Substitutions in a nanobody against a Methanomicrobia nucleotidyltransferase domain protein

The target was the polymerase beta nucleotidyltransferase domain-containing protein from Methanomicrobia.

Target sequence: MDKEEVKRRVKKDFEPLLDDVLGILLYGSLAAGDDSERSDIDISIVAPTIDDKIGFSRRILSNVRDARYDVRVFELMPLYLKAEVMEKGEVVYTKNIFKLYEYFYYFRKIWDDQKRRQKLSKNEVLQLFG

Starting nanobody, numbered sequentially along the chain: QVQLQESGGGLVQPGGSLRLSCAASGSTSGIDIMGWYRQDPGKGRELVALITGDGRTYYAGSVKGRFTISRDNAKNTVYLEMSSLKPEDTAVYYCNADKEIEDGLWDNFWGQGTQVTVSS

Predicted complex (target, then binder):
């Protein structure tokens, strides 16, 4: 299945959530071009305006239509996965591609500043992304 | 499909200047955002600069004031003018283009990369 077809299917399958999200991205092996019928489809949903991220995540799971989907809310992802999504992910859906990249640029700036200082504790990092 | 071809990389001394070019060919209708990323060995790929079809620009803080992105829509070409180059600018620079396939559905394309080396 080609990547464009996967993107169309993902957009269709998450149709009820499209108004709630800034973007939907593929990441992991599919985004790297290692597509097989047995691989999970790793999906990151970017939703900066949703206050209840955990409740939103549960609602997303109730709308999952394909057992291969591995869906995560971007803002709840650990930092190394956020970095992978931002650096290697492929955009499936966004109403505003510039706003999506502007949001990612903001996170990238924070991430670079934290690495440069190398002083943040585990708890401080979790507070920034939690 | 869209194909992106970078050129203009090379070896330059600190404080020097380079101009990168990236030409898009193929199915170029619908390309909105073009830009440059760079990747240092052992590091993730870093956004450097973006430019929209209507000329709005965006720069990483590390290059703001030193790099200038521009595009020639008639040639489907984006440029990165790099000045005051530093050793930390050493990286492979990749061109990227985002194309809207249909309402809100996007695809993106990458070039092969061009090496920039800043060294004495």
């Amino acid at each position: 299945m080609d990547k464009e077809e996967v993107k169309r299917r993902v957009k269709k399958d998450f149709e009820p959530l499209l108004d709630d999200v800034l973007g939907i991205l593929l990441y992991g092996s599919l985004a790297a071009g290692d597509d097989s019928e047995r691989s999970d489809i790793d999906i990151s949903i970017v939703a900066p305006t949703i206050d209840d991220k955990i409740g939103f995540s549960r609602r997303i799971l109730s709308n999952v239509r394909d057992a291969r989907y591995d869906v995560r809310v971007f803002e709840l992802m650990p930092l190394y996965l956020k970095a992978e999504v931002m650096e290697k992910g492929e955009v499936v859906y966004t109403k505003n591609i510039f706003k999506l990249y502007e949001y990612f640029y903001y996170f990238r700036k924070i991430w670079d500043d934290q690495k440069r200082r190398q002083k943040l504790s585990k708890n401080e990092v979790l507070q920034l992304f939690g | 499909q869209v194909q992106l071809q970078e050129s203009g990389g090379g070896l330059v001394q600190p404080g020097g200047s380079l101009r990168l070019s990236c030409a898009a060919s193929g199915s170029t209708s619908g390309i909105d955002i073009m830009g440059w990323y760079r990747q240092d060995p052992g590091k993730g790929r870093e956004l450097v600069a973006l430019i929209t079809g209507d000329g709005r620009t965006y720069y990483a803080g590390s290059v703001k004031g030193r790099f200038t992105i521009s595009r020639d829509n008639a040639k489907n070409t984006v440029y990165l003018e790099m000045s005051s180059l530093k050793p930390e600018d050493t990286a492979v620079y990749y061109c990227n283009a985002d194309k809207e396939i249909e309402d809100g559905l996007w695809d993106n394309f990458w070039g092969q990369g061009t090496q920039v080396t800043v060294s004495s």

All structures and outcomes here were computed predictions, not laboratory measurements.

1. The substitution D98→H, in the binder's CDR3 loop, appeared to improve predicted binding greatly. Aspartate had rested against target I97 and Y101 and hydrogen-bonded to Y101, and histidine did the same, so the contacts alone did not explain the gain. A largely neutral ring may have suited these hydrophobic neighbours better than a carboxylate, which is costly to shield from water. This variant became the parent sequence.

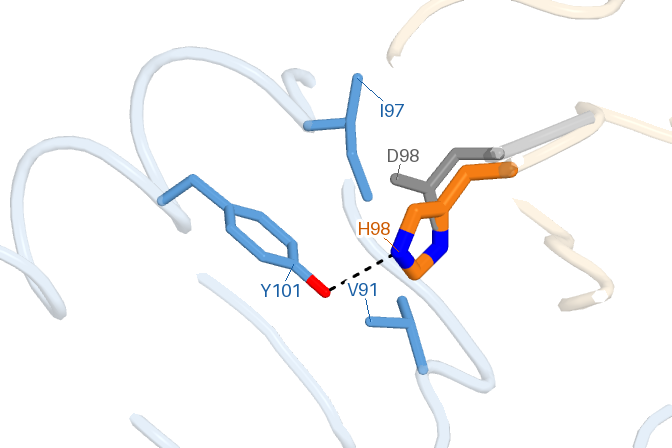
D98→H near target V91, I97 and Y101, with the old side chain in gray, the new one in orange and target residues in blue. Here and below, any dashes link polar atoms that lie close in one sampled model; the description keeps to bonds found in a majority of the models.

2. With Y58→R + E102→R, predicted affinity fell far below that of the parent sequence. Binder Y58, in CDR2, had touched target F98, and binder E102, in CDR3, had formed a salt bridge with target R8. The variant could not be placed reliably on the target. An arginine facing R8 might have turned attraction into repulsion, but the two substitutions were not separated.

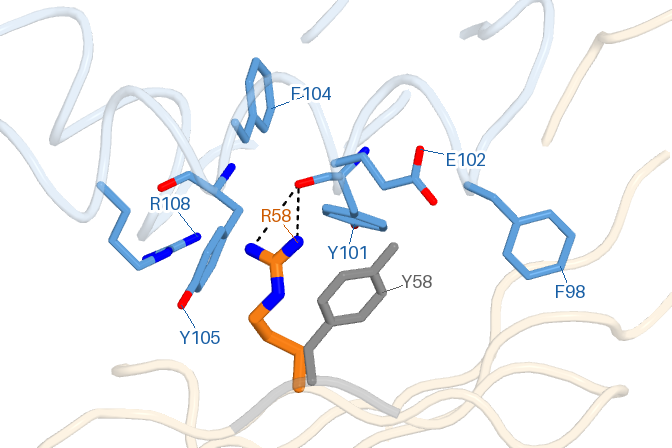
Y58→R with target F98, Y101, E102, F104, Y105 and R108.

3. All told, the D103→E variant was predicted to bind about as well as the parent sequence. This CDR3 residue hydrogen-bonded to target K11 through its backbone both before and after, which probably explained why a longer side chain of the same charge mattered little. D103 was kept.

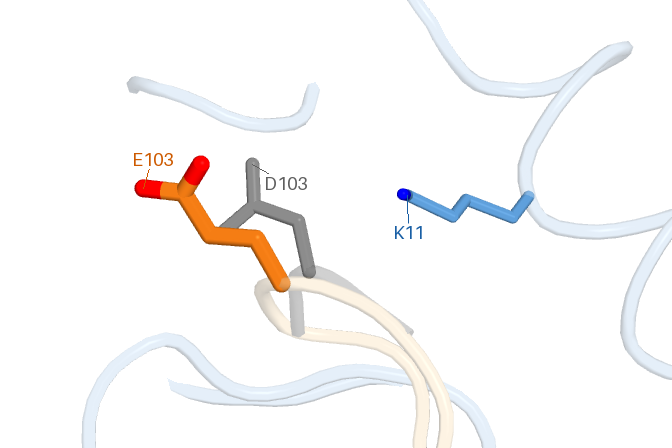
D103→E beside target K11.

4. For the R56→V + W106→H variant, modelled binding was far worse. Binder R56, in CDR2, had lain against target F98. Binder W106, in CDR3, had packed against target V91, Y93, T94 and I97, with backbone-involving hydrogen bonds to K7, V92 and T94. No dependable binding mode emerged. Both replacements were smaller and may have covered less nonpolar surface, though neither could be blamed individually. The pair was dropped.

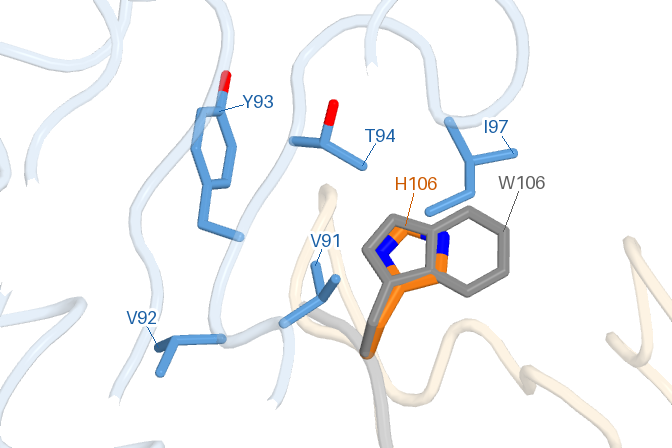
W106→H among target V91, V92, Y93, T94 and I97.

5. Once the binder acquired W106→F alone, the complex was expected to be much less stable. Phenylalanine preserved an aromatic ring but lacked tryptophan's breadth and its hydrogen-bonding nitrogen. In this parent sequence, that may have loosened the hold around target V91, Y93 and T94, although the modelled complex was too uncertain to show new contacts. The parent sequence was unchanged.

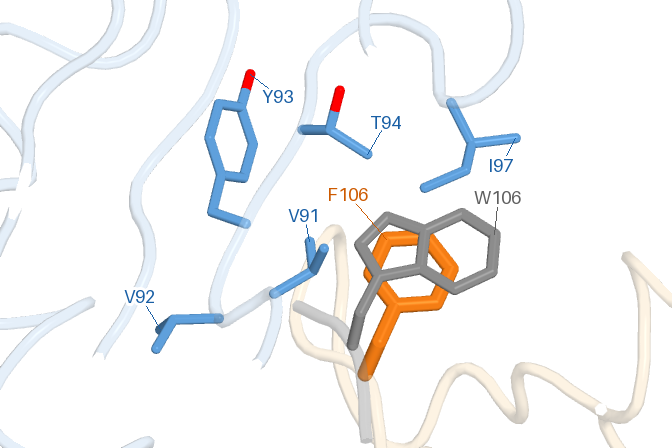
W106→F with target V91, V92, Y93, T94 and I97.

6. Set against the parent sequence, the T52→K + I101→L variant was far inferior in predicted binding. Binder T52, in CDR2, had contacted target F98, and binder I101, in CDR3, had contacted target E4. The variant found no convincing position and was discarded. A long, charged lysine may have fitted poorly beside F98, but an effect of the leucine could not be excluded.

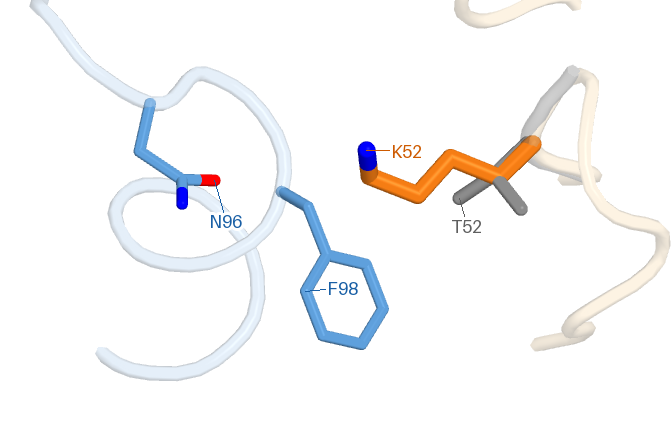
T52→K, laid onto the earlier design's pose, near target N96 and F98.

7. I101→V appeared to have essentially no effect on predicted binding. The shorter valine no longer touched the target consistently, which suggested that isoleucine's contact with target E4 contributed little. The parent sequence kept I101.

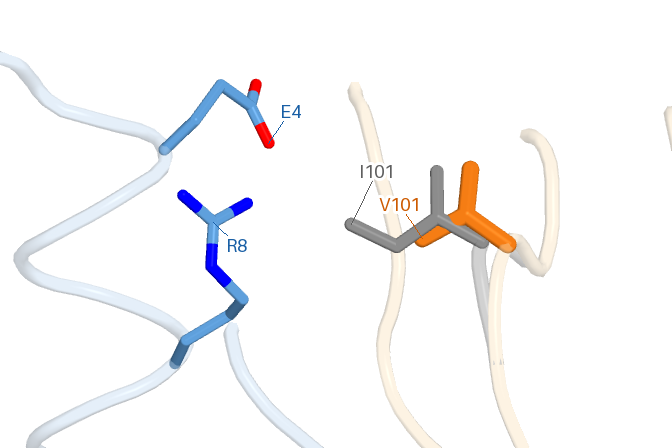
I101→V near target E4 and R8.

8. With L105→E, computed affinity was sharply diminished. Binder L105, in CDR3, had nestled among target K7, R8, K11 and V92, whereas the glutamate variant gave no trustworthy complex and was dropped. Three basic neighbours might seem to invite an acid, but lysine and arginine carry their charges on long hydrocarbon stems. Together with V92, those stems probably formed a nonpolar seat.

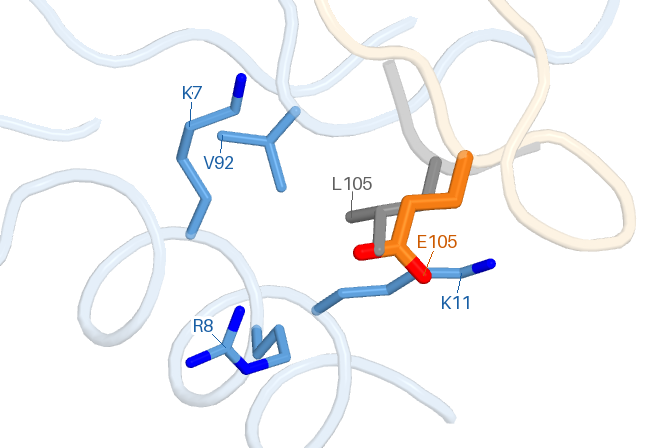
L105→E among target K7, R8, K11 and V92.

9. Overall, the L105→I variant was predicted to bind more weakly. Of leucine's four target partners, isoleucine retained only K11. The two residues match in size and are similarly hydrophobic, so shape was the likely cause: isoleucine branches closer to the backbone and may have filled the site less well. Leucine stayed.

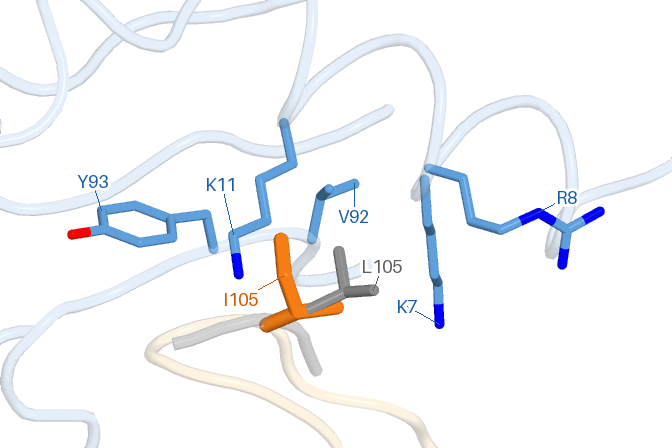
L105→I with target K7, R8, K11, V92 and Y93.

10. For the Y58→K + L105→Y variant, the predicted interface was much worse. No reliable arrangement replaced the contacts of binder Y58 with target F98 or of binder L105 with its four partners. Tyrosine may have been too bulky for the leucine site, and lysine brought charge to an aromatic patch. Either could have done the damage, and neither was kept.

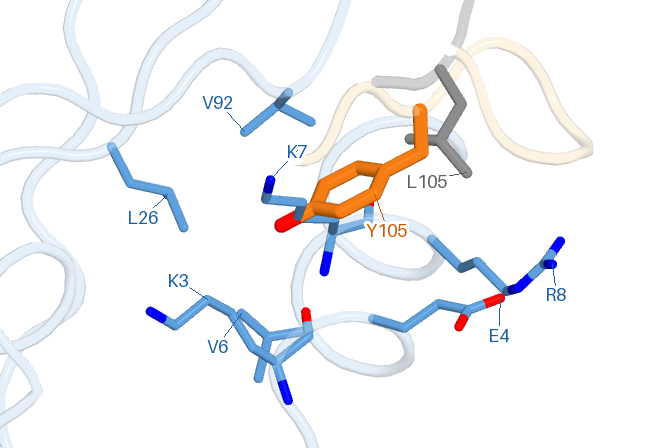
L105→Y, laid onto the earlier design's pose, with target residues including E4, K7, R8 and V92.

11. When the binder took on L105→S + D107→I, the complex was predicted to be far less stable. Binder D107, in CDR3, had formed a salt bridge with target K7 while lying near the like charges of target E4 and E90. Isoleucine could offer neither that attraction nor that repulsion, and small, polar serine probably could not replace leucine's packing. The variant's placement was uncertain, and the pair was set aside with its effects unresolved.

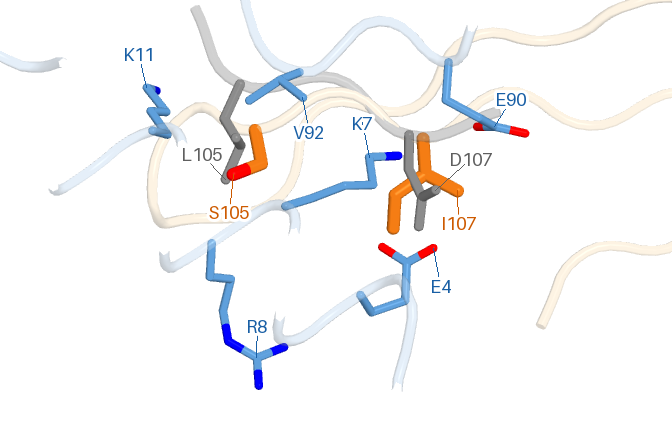
L105→S + D107→I with target E4, K7, R8, K11, E90 and V92.

12. Compared with the parent sequence, the R56→W + E102→H variant was markedly inferior in modelled binding. It yielded no credible complex and was not retained. Histidine would probably have forfeited the salt bridge from binder E102 to target R8, while rigid tryptophan might not have fitted where flexible arginine met target F98.

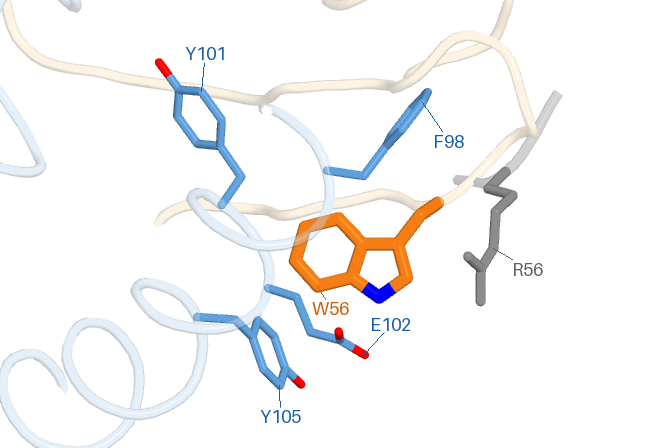
R56→W near target F98, Y101, E102 and Y105.

13. Y58→I + W106→F appeared to improve predicted binding. Where binder Y58 had touched only target F98, I58 reached target F98, Y101 and E102. Binder F106 kept the backbone hydrogen bonds to target K7 and V92 and the packing against T94 and I97, but lost the V91 and Y93 contacts and the hydrogen bond to T94. Binder H98 now touched target V91. Since W106→F alone had fared badly in round 5, Y58→I evidently made the difference, perhaps by seating CDR2 more broadly on the target helix. Whether phenylalanine was better than tryptophan alongside I58 remained untested. Both substitutions entered the parent sequence.

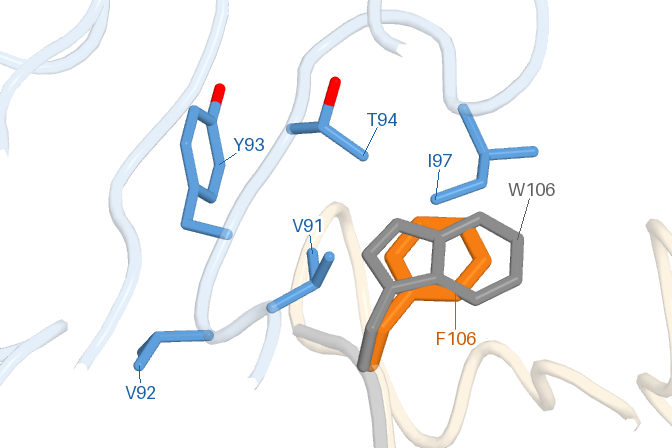
W106→F beside target V91, V92, Y93, T94 and I97.

14. With R56→S, predicted affinity dropped far below that of the new parent sequence. Arginine had leaned on target F98, and the serine variant could not be positioned with confidence. This single substitution showed that the position mattered, plausibly because arginine's long stem and flat guanidinium group could cover a ring beyond serine's reach. R56 was retained.

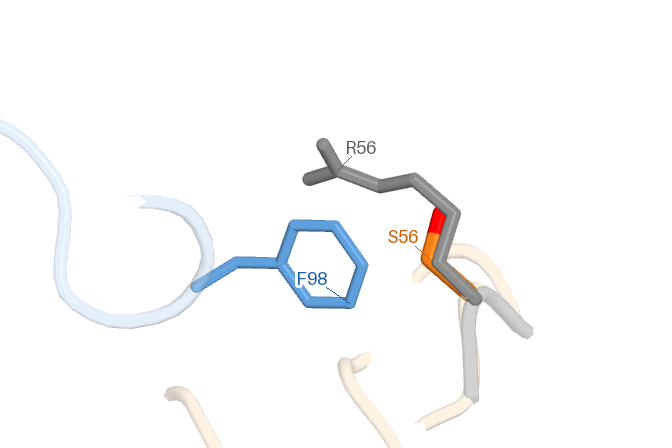
R56→S beside target F98.

15. All told, the I33→L + T52→S variant was predicted to bind more strongly. In CDR1, binder L33 kept isoleucine's contacts with target I97 and F98 and added Y101, while binder S52 still touched F98 as threonine had. The wider hydrophobic contact offered a plausible explanation, although neither substitution was tried alone. Both were carried forward.

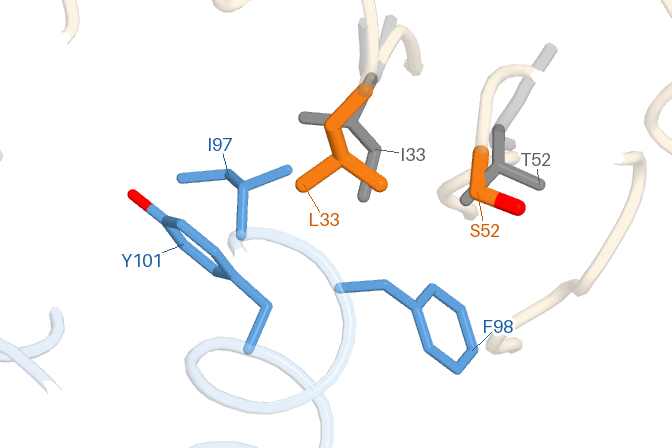
I33→L + T52→S with target I97, F98 and Y101.

16. For the L105→V + D107→Y variant, computed binding was far worse. Valine, like the similarly branched isoleucine in round 9, touched only target K11. Tyrosine exchanged the salt bridge to target K7 for packing against E4 and a hydrogen bond to R8. Binder I101 also lost its contact with target E4, and binder F106 its backbone hydrogen bond with target V92, suggesting that the pair had shifted CDR3. Neither substitution was adopted.

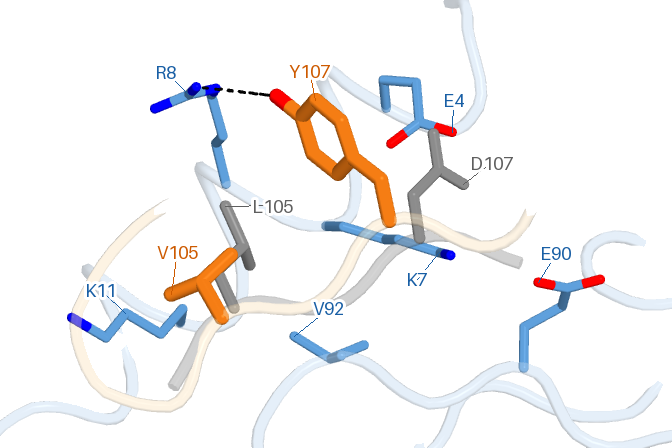
L105→V + D107→Y with target E4, K7, R8, K11, E90 and V92.

The best design came from round 15. It carried I33→L + T52→S + Y58→I + D98→H + W106→F and was predicted to bind far better than the starting nanobody, through a confidently modelled interface.

Final sequence: QVQLQESGGGLVQPGGSLRLSCAASGSTSGIDLMGWYRQDPGKGRELVALISGDGRTIYAGSVKGRFTISRDNAKNTVYLEMSSLKPEDTAVYYCNAHKEIEDGLFDNFWGQGTQVTVSS

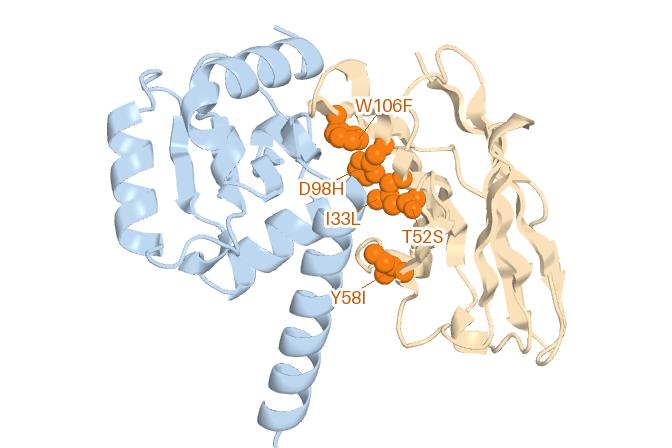
The whole final complex, with the target in pale blue, the binder in pale orange and side chains that differ from the start as orange spheres.

The predictions favored a binder that covered two parts of the target. On the helical patch of target I97, F98 and Y101, they preferred histidine to aspartate at binder position 98 and a long arginine at 56. Aliphatic I58 and L33 and a small S52 also suited this patch, though each arrived as part of a pair.

Along target K7, R8 and K11 and the strand from V91 to T94, they favored a CDR3 held by backbone hydrogen bonds, with leucine at 105 and a hydrophobic aromatic residue at 106. Phenylalanine served there only when I58 accompanied it. Binder E102 and D107 supplied salt bridges that seemed worth preserving, although they were replaced only in paired substitutions. Positions 101 and 103 tolerated conservative changes. The choices most clearly disfavored were a negative charge or branching near the backbone at 105, and shortening R56 to serine.